Side-chain swaps in a minibinder against a DprA winged helix domain

The binder covered a surface made up of the target's arginine-rich N-terminal segment, a neighbouring helical face with exposed nonpolar side chains, and a strand and loop carrying a tryptophan and a glutamate. The target was a DprA winged helix domain-containing protein from Chloroflexota, and the sequence used may represent a single domain of it. All structures and binding outcomes described here were computed, and none was measured.

Target sequence: MPRREWSRPFPEIKAQILRVLQTDTAHSSDTLVQATGLPFEDVISALRMLRHSGELDFEPEWAGEGVMSAAHNVRLREPNPSSQDH

Starting binder sequence: SRITVRLTPRGDRVTVRIESRDPSDRPVLRGLAEFAADYIEDYLDLNVSVEENPDGSITITVEVPESKIREAERVLADFFRRQPVGRIEVYIEN

Predicted complex (target, then binder):
Amino acid sequence: MPRREWSRPFPEIKAQILRVLQTDTAHSSDTLVQATGLPFEDVISALRMLRHSGELDFEPEWAGEGVMSAAHNVRLREPNPSSQDH
Amino acid sequence: SRITVRLTPRGDRVTVRIESRDPSDRPVLRGLAEFAADYIEDYLDLNVSVEENPDGSITITVEVPESKIREAERVLADFFRRQPVGRIEVYIEN
């Protein structure tokens, strides 16, 4: 089974996506592709991974079970102070 | 139809077997396995291999220090239970 290959190391993909989200307020998977120049498949996979890890959030659009075709309202997740009392 | 994810600890490895009785699920199985392998390798920083078996099931092998096998099983089970595929059932085997 062929594994999907990132176009460049994942930390670089992650850094590019996060940098765009820090400087602009309204993004989708499509605008992130245009702003970063990353392939669509890299952006989609990275967004899923970063949402799963809790670093960002979005509203997903599914083409089928487990097949994300778009992400809307992509935004950085604030640190979660409610999971930690001070 | 049900998608079954079976986690089997084997010394310094966890084996993940993803299967369905419905051959039309094979693209879903591949998508799950691909995303899981990316997460394990790139986010968890663990060695992973993926093999599609002749019957269409997929085997993921994750290298994990023996002292962390139980934690790895818990993390992987949670990963699969949280996927946006509501018909996944996860089993941990010994």

Each step made a swap in the 94-residue binder and compared the result with the working design, meaning the best design up to that point.

1. Computationally, the binder carrying R87→N bound less well than the starting design. R87, in a binder loop, had formed a salt bridge with the target's E65. Asparagine is shorter and uncharged, so it could not reproduce that pairing, and the variant had no reliably modelled position on the target.

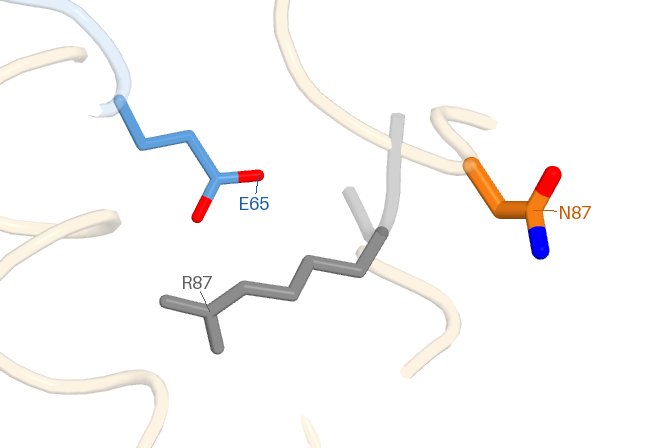
R87→N is shown near the target's E65, with the old side chain gray, the new one orange and target residues blue. Each close-up shows one of several predicted models, with close polar atoms joined by dashes; the description keeps to bonds found in a majority of the models.

2. Per the model, binding moved downward after R87→Y. Tyrosine offered more reach and a hydroxyl group, but no positive charge to complement the target's E65. The placement of the binder was again uncertain.

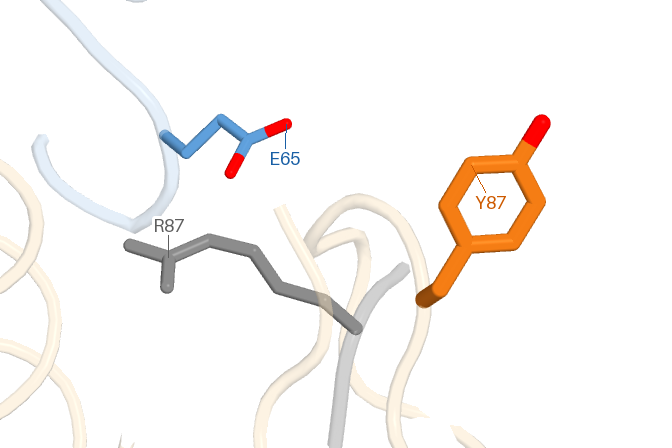
R87→Y is shown with the target's E65.

3. R87→S rendered the binder less potent in the prediction. Serine lacks both the length and the charge with which arginine had engaged the target's E65, and no dependable complex emerged.

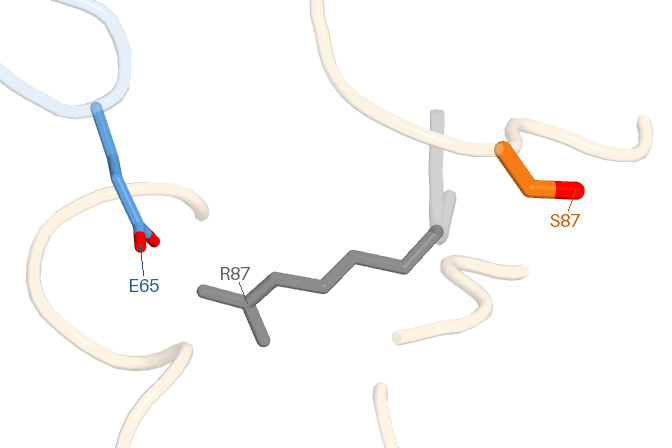
R87→S is shown beside the target's E65.

4. With R87→Q, computed binding compared unfavorably with the working design, and the binding geometry was unresolved. Glutamine is flexible and can donate hydrogen bonds, but it is neutral. The shared result for these chemically varied, uncharged replacements suggested that the salt bridge to the target's E65 mattered, and R87 was retained.

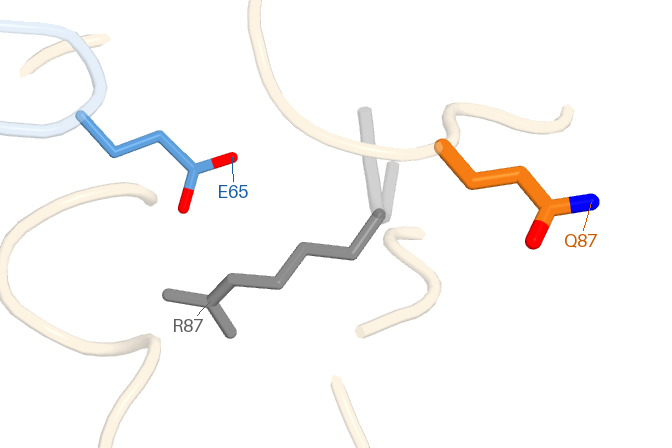
R87→Q is shown near the target's E65.

5. Modelled binding moved neither up nor down after E41→R. In binder helix 1, E41 had formed a salt bridge with the target's R3, whereas the new arginine packed against R3 despite their like charges. The binder's A37 and D38 lost their contacts with R3, but D38 gained packing and a hydrogen bond to the backbone at the target's R4, and the binder's Y43 reached the target's F10. These gains may have offset the losses. The swap was not kept.

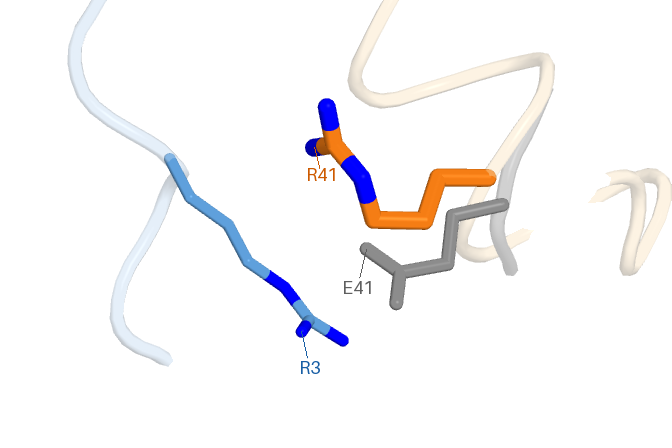
E41→R is shown with the target's R3.

6. F35→Y was predicted to make the binder less potent. F35, in helix 1, had lain against the target's R48 and M49, whose side chains offer nonpolar surface to an aromatic ring. The variant could not be placed with confidence, possibly because this site had little tolerance for an added hydroxyl.

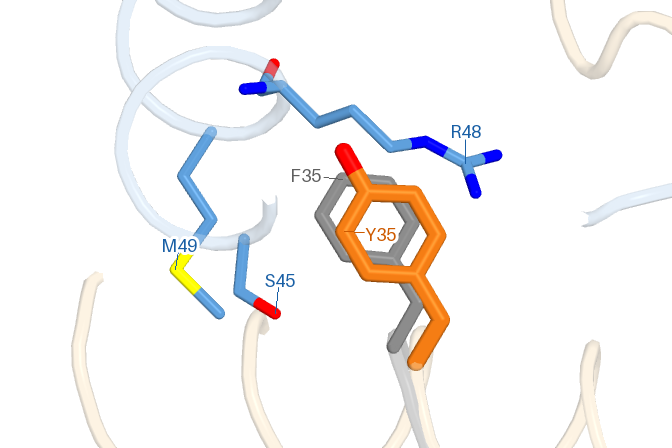
F35→Y is shown with the target's S45, R48 and M49.

7. In the calculation, the binder carrying F35→D bound less well than the working design and found no well-defined orientation. Aspartate could in principle pair with the target's R48, but it removed the ring that had covered R48 and M49. Nonpolar coverage appeared to matter more here than complementary charge.

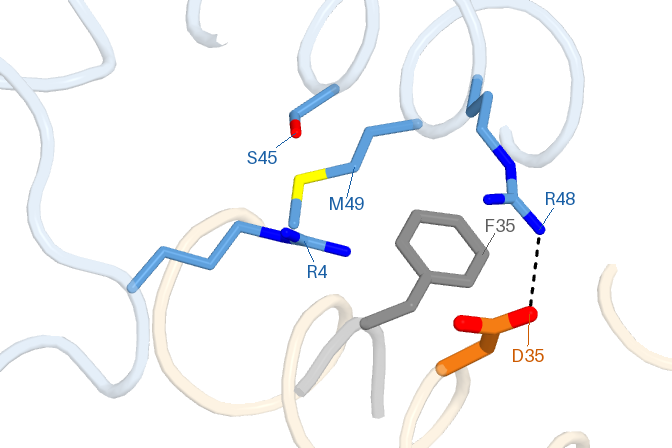
F35→D is shown among the target's R4, S45, R48 and M49.

8. Predicted binding declined after F79→W. F79, in binder helix 2, had packed against the target's H52. Tryptophan preserved aromatic character, but its larger ring system may not have fitted the same space. The modelled complex was too uncertain to confirm this.

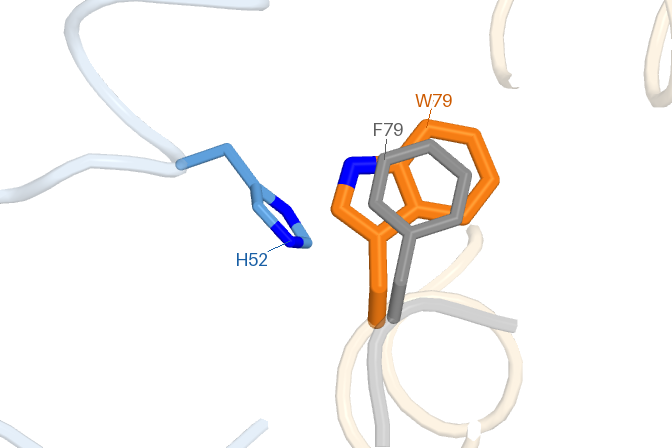
F79→W is shown beside the target's H52.

9. V85→I made the binder more potent in the model and entered the working design. Both valine and isoleucine packed against the target's E65 from this binder loop. The extra carbon may have given a closer fit, although the unchanged contact did not itself explain the gain.

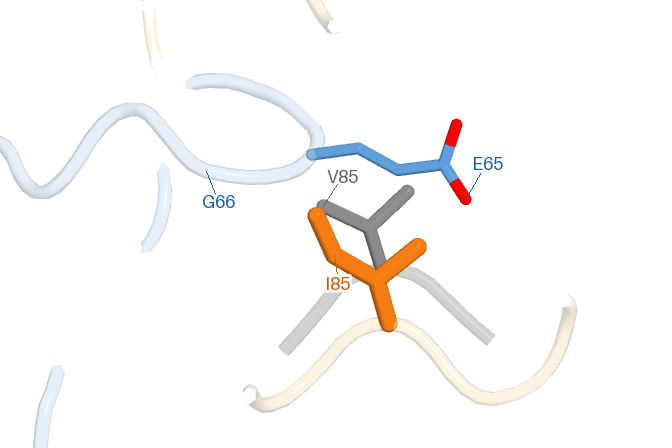
V85→I is shown with the target's E65 and G66.

10. Computationally, the binder carrying Y39→K bound far less well than the working design. Y39, in helix 1, had rested on the target's M49 and H52, and the lysine variant had no credible docked arrangement. Replacing a broad ring with a flexible, charged chain probably removed important packing, and may have brought positive charge too near the target's R48.

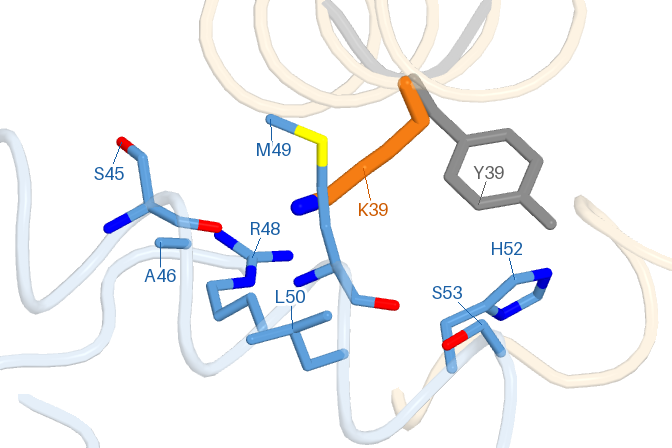
Y39→K, laid onto the earlier design's pose, is shown with target residues including R48, M49, H52 and S53.

11. Per the model, binding fell steeply after F35→V, and the binder's position became uncertain. Valine is nonpolar, but it is probably too small to span the target's R48 and M49, and its branched shape is less suited to a helix. Together with steps 6 and 7, this suggested that the site needed both the size and the nonpolar character of phenylalanine.

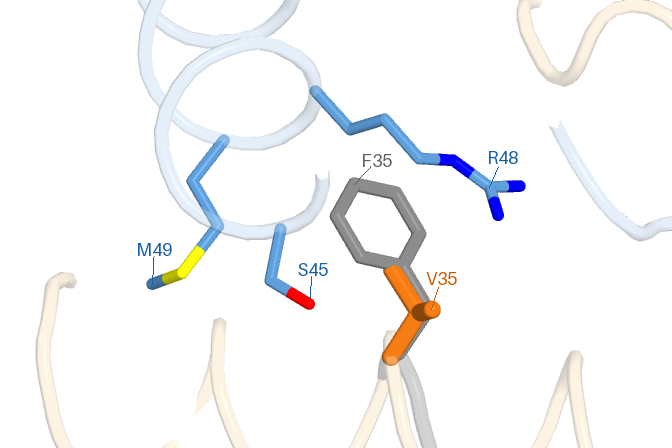
F35→V is shown with the target's S45, R48 and M49.

12. Q83→R lowered the binder's predicted potency. In the working design, this loop glutamine only grazed the target's R48 and H52, so there was little direct contact to lose. The longer, positive arginine may instead have crowded the site or been repelled by R48, but no trustworthy structure was obtained to check this.

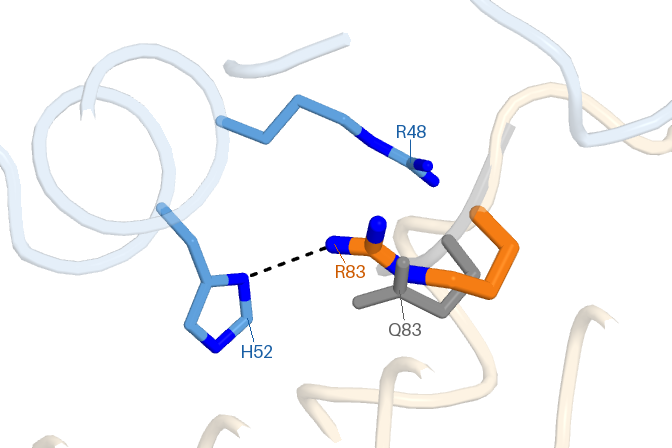
Q83→R is shown near the target's R48 and H52.

13. With E34→Q, computed binding compared favorably with the working design, and the swap was kept. E34, in helix 1, had hydrogen-bonded to the backbone of the target's R4, whereas glutamine only brushed target residues M1 to R4. The binder's D38 took up a hydrogen bond to that backbone and packed on R4, while the binder's A33 met the target's M1. The benefit may therefore have come from a resettling of the target's N-terminal segment along the helix.

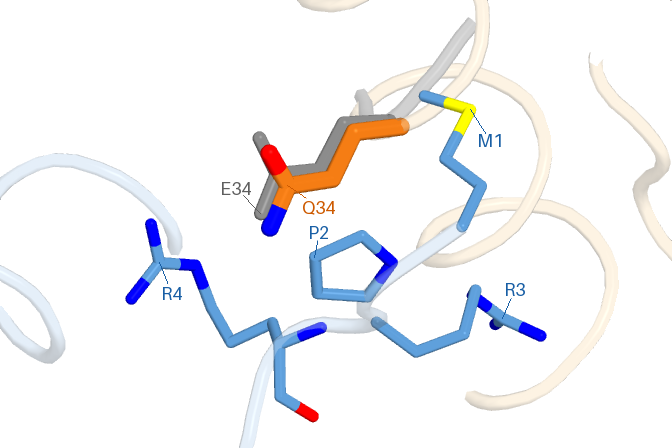
E34→Q is shown with the target's M1, P2, R3 and R4.

14. Modelled binding dropped sharply after G31→F. This helix 1 glycine had made no consistent contact with the target, and the variant did not settle into a convincing complex. A bulky ring in place of a hydrogen may have obstructed the approach of the target or disturbed the binder's own packing.

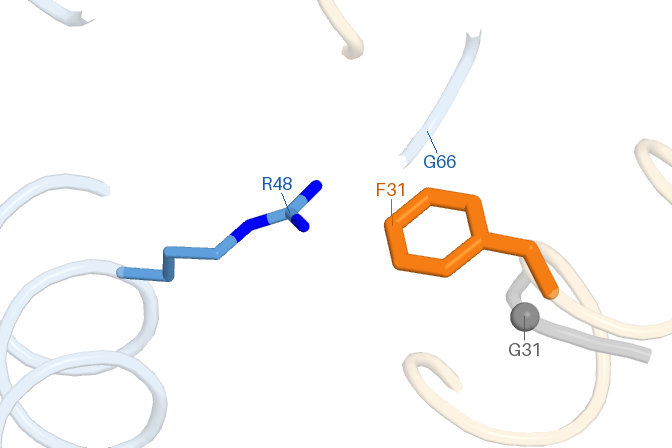
G31→F is shown with the target's R48 and G66.

15. E41→D left the binder less potent in the prediction. Aspartate preserved the salt bridge to the target's R3, but a backbone hydrogen bond between the binder's A37 and R3 was lost. The shorter side chain may have drawn R3 into a less favorable position. Since arginine had been tolerated in step 5, reach seemed more important here than charge.

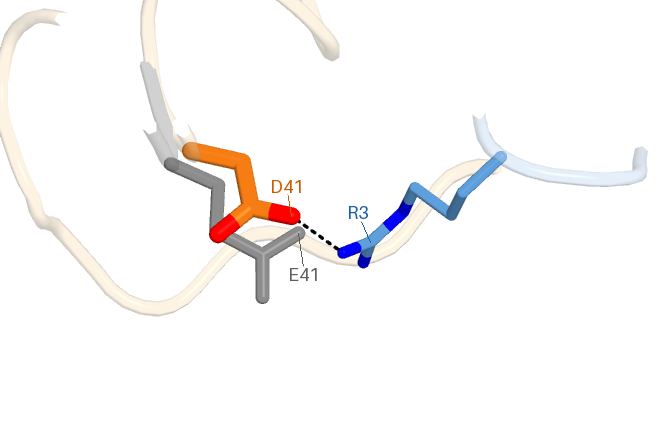
E41→D is shown beside the target's R3.

16. In the calculation, the binder carrying Y43→M bound far better than the working design, which it replaced. Y43, in helix 1, had packed on the target's S53 and hydrogen-bonded to its E55. Methionine instead packed against the target's F10, M49 and L50. Its flexible, nonpolar chain apparently fitted this hydrophobic cluster well enough to outweigh the lost polar contact.

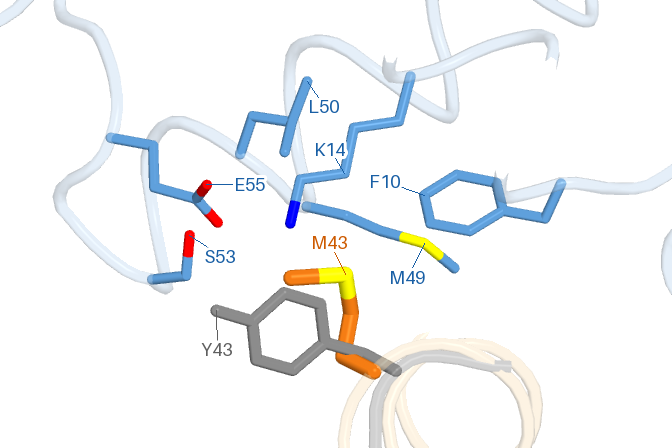
Y43→M is shown with the target's F10, M49, L50, S53 and E55.

17. Predicted binding moved upward after D42→H, and the swap was carried forward. Like aspartate, histidine at this helix 1 position hydrogen-bonded to the target's W6 and packed on W6 and F10, but it also reached the target's M49. The binder's D38 gained packing on W6, while its A33 lost contact with the target's M1 and its A37 lost the backbone hydrogen bond to the target's R3. A largely neutral ring probably suited these nonpolar surroundings better than a carboxylate.

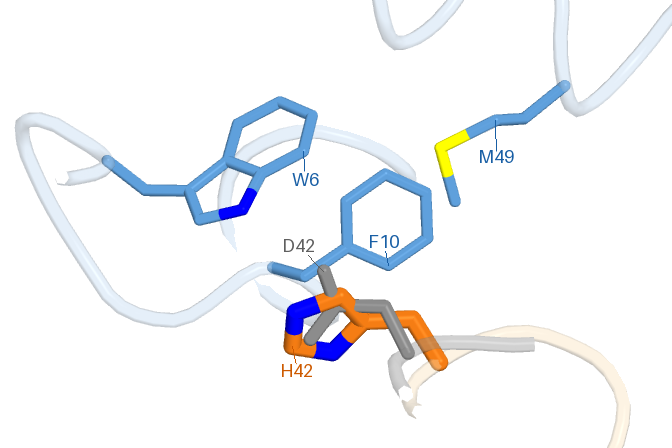
D42→H is shown with the target's W6, F10 and M49.

18. R30→W rendered the binder neither more nor less potent in the model. Both side chains packed against the target's M1 from helix 1. The binder's D38 gained contact with the target's M49, while the binder's I58 lost contact with M1. The larger nonpolar surface brought no evident net benefit, and R30 stayed.

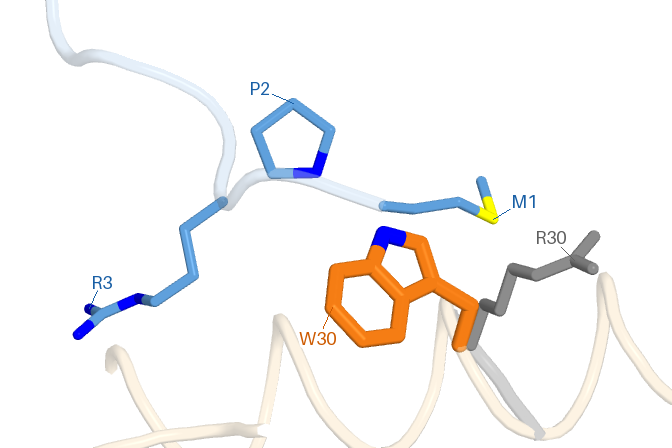
R30→W is shown with the target's M1, P2 and R3.

The best design overall was that of step 17, carrying E34→Q/D42→H/Y43→M/V85→I. It was predicted to bind far better than the starting design, and its interface was modelled with confidence.

Final binder sequence: SRITVRLTPRGDRVTVRIESRDPSDRPVLRGLAQFAADYIEHMLDLNVSVEENPDGSITITVEVPESKIREAERVLADFFRRQPIGRIEVYIEN

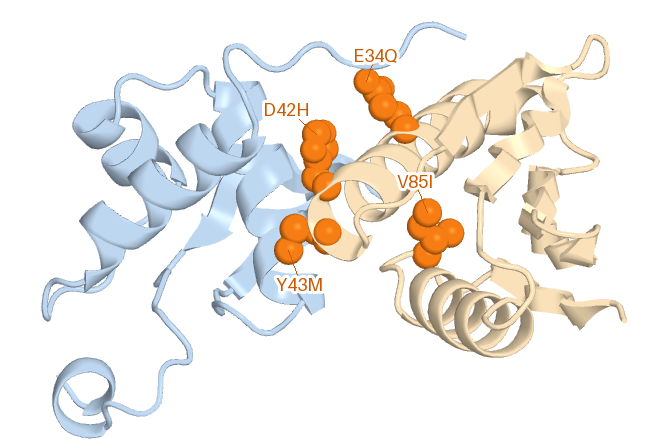
The whole final complex is shown with the target pale blue, the binder pale orange and the side chains that differ from the start as orange spheres.

The predictions favored a binder whose first helix covered the target's W6, F10, M49 and L50 with well-fitted, largely nonpolar side chains. On the binder, this meant a flexible methionine at position 43, which gave the largest gain, and a hydrogen-bonding histidine ring at 42. It also meant keeping the binder's F35 against the target's R48 and M49, and its Y39 against M49 and H52. Beyond that helix, the model preferred phenylalanine at 79 on the target's H52, neutral glutamine at 83 near its R48, and isoleucine at 85 and positively charged arginine at 87 against its E65. Along the target's N-terminal segment, it favored glutamine over glutamate at binder position 34 and a long side chain at 41, and accepted either arginine or tryptophan at 30.

The predictions argued against added bulk at binder positions 31 and 79, smaller or more polar residues at 35, lysine at 39, arginine at 83, aspartate at 41 and loss of the positive charge at 87.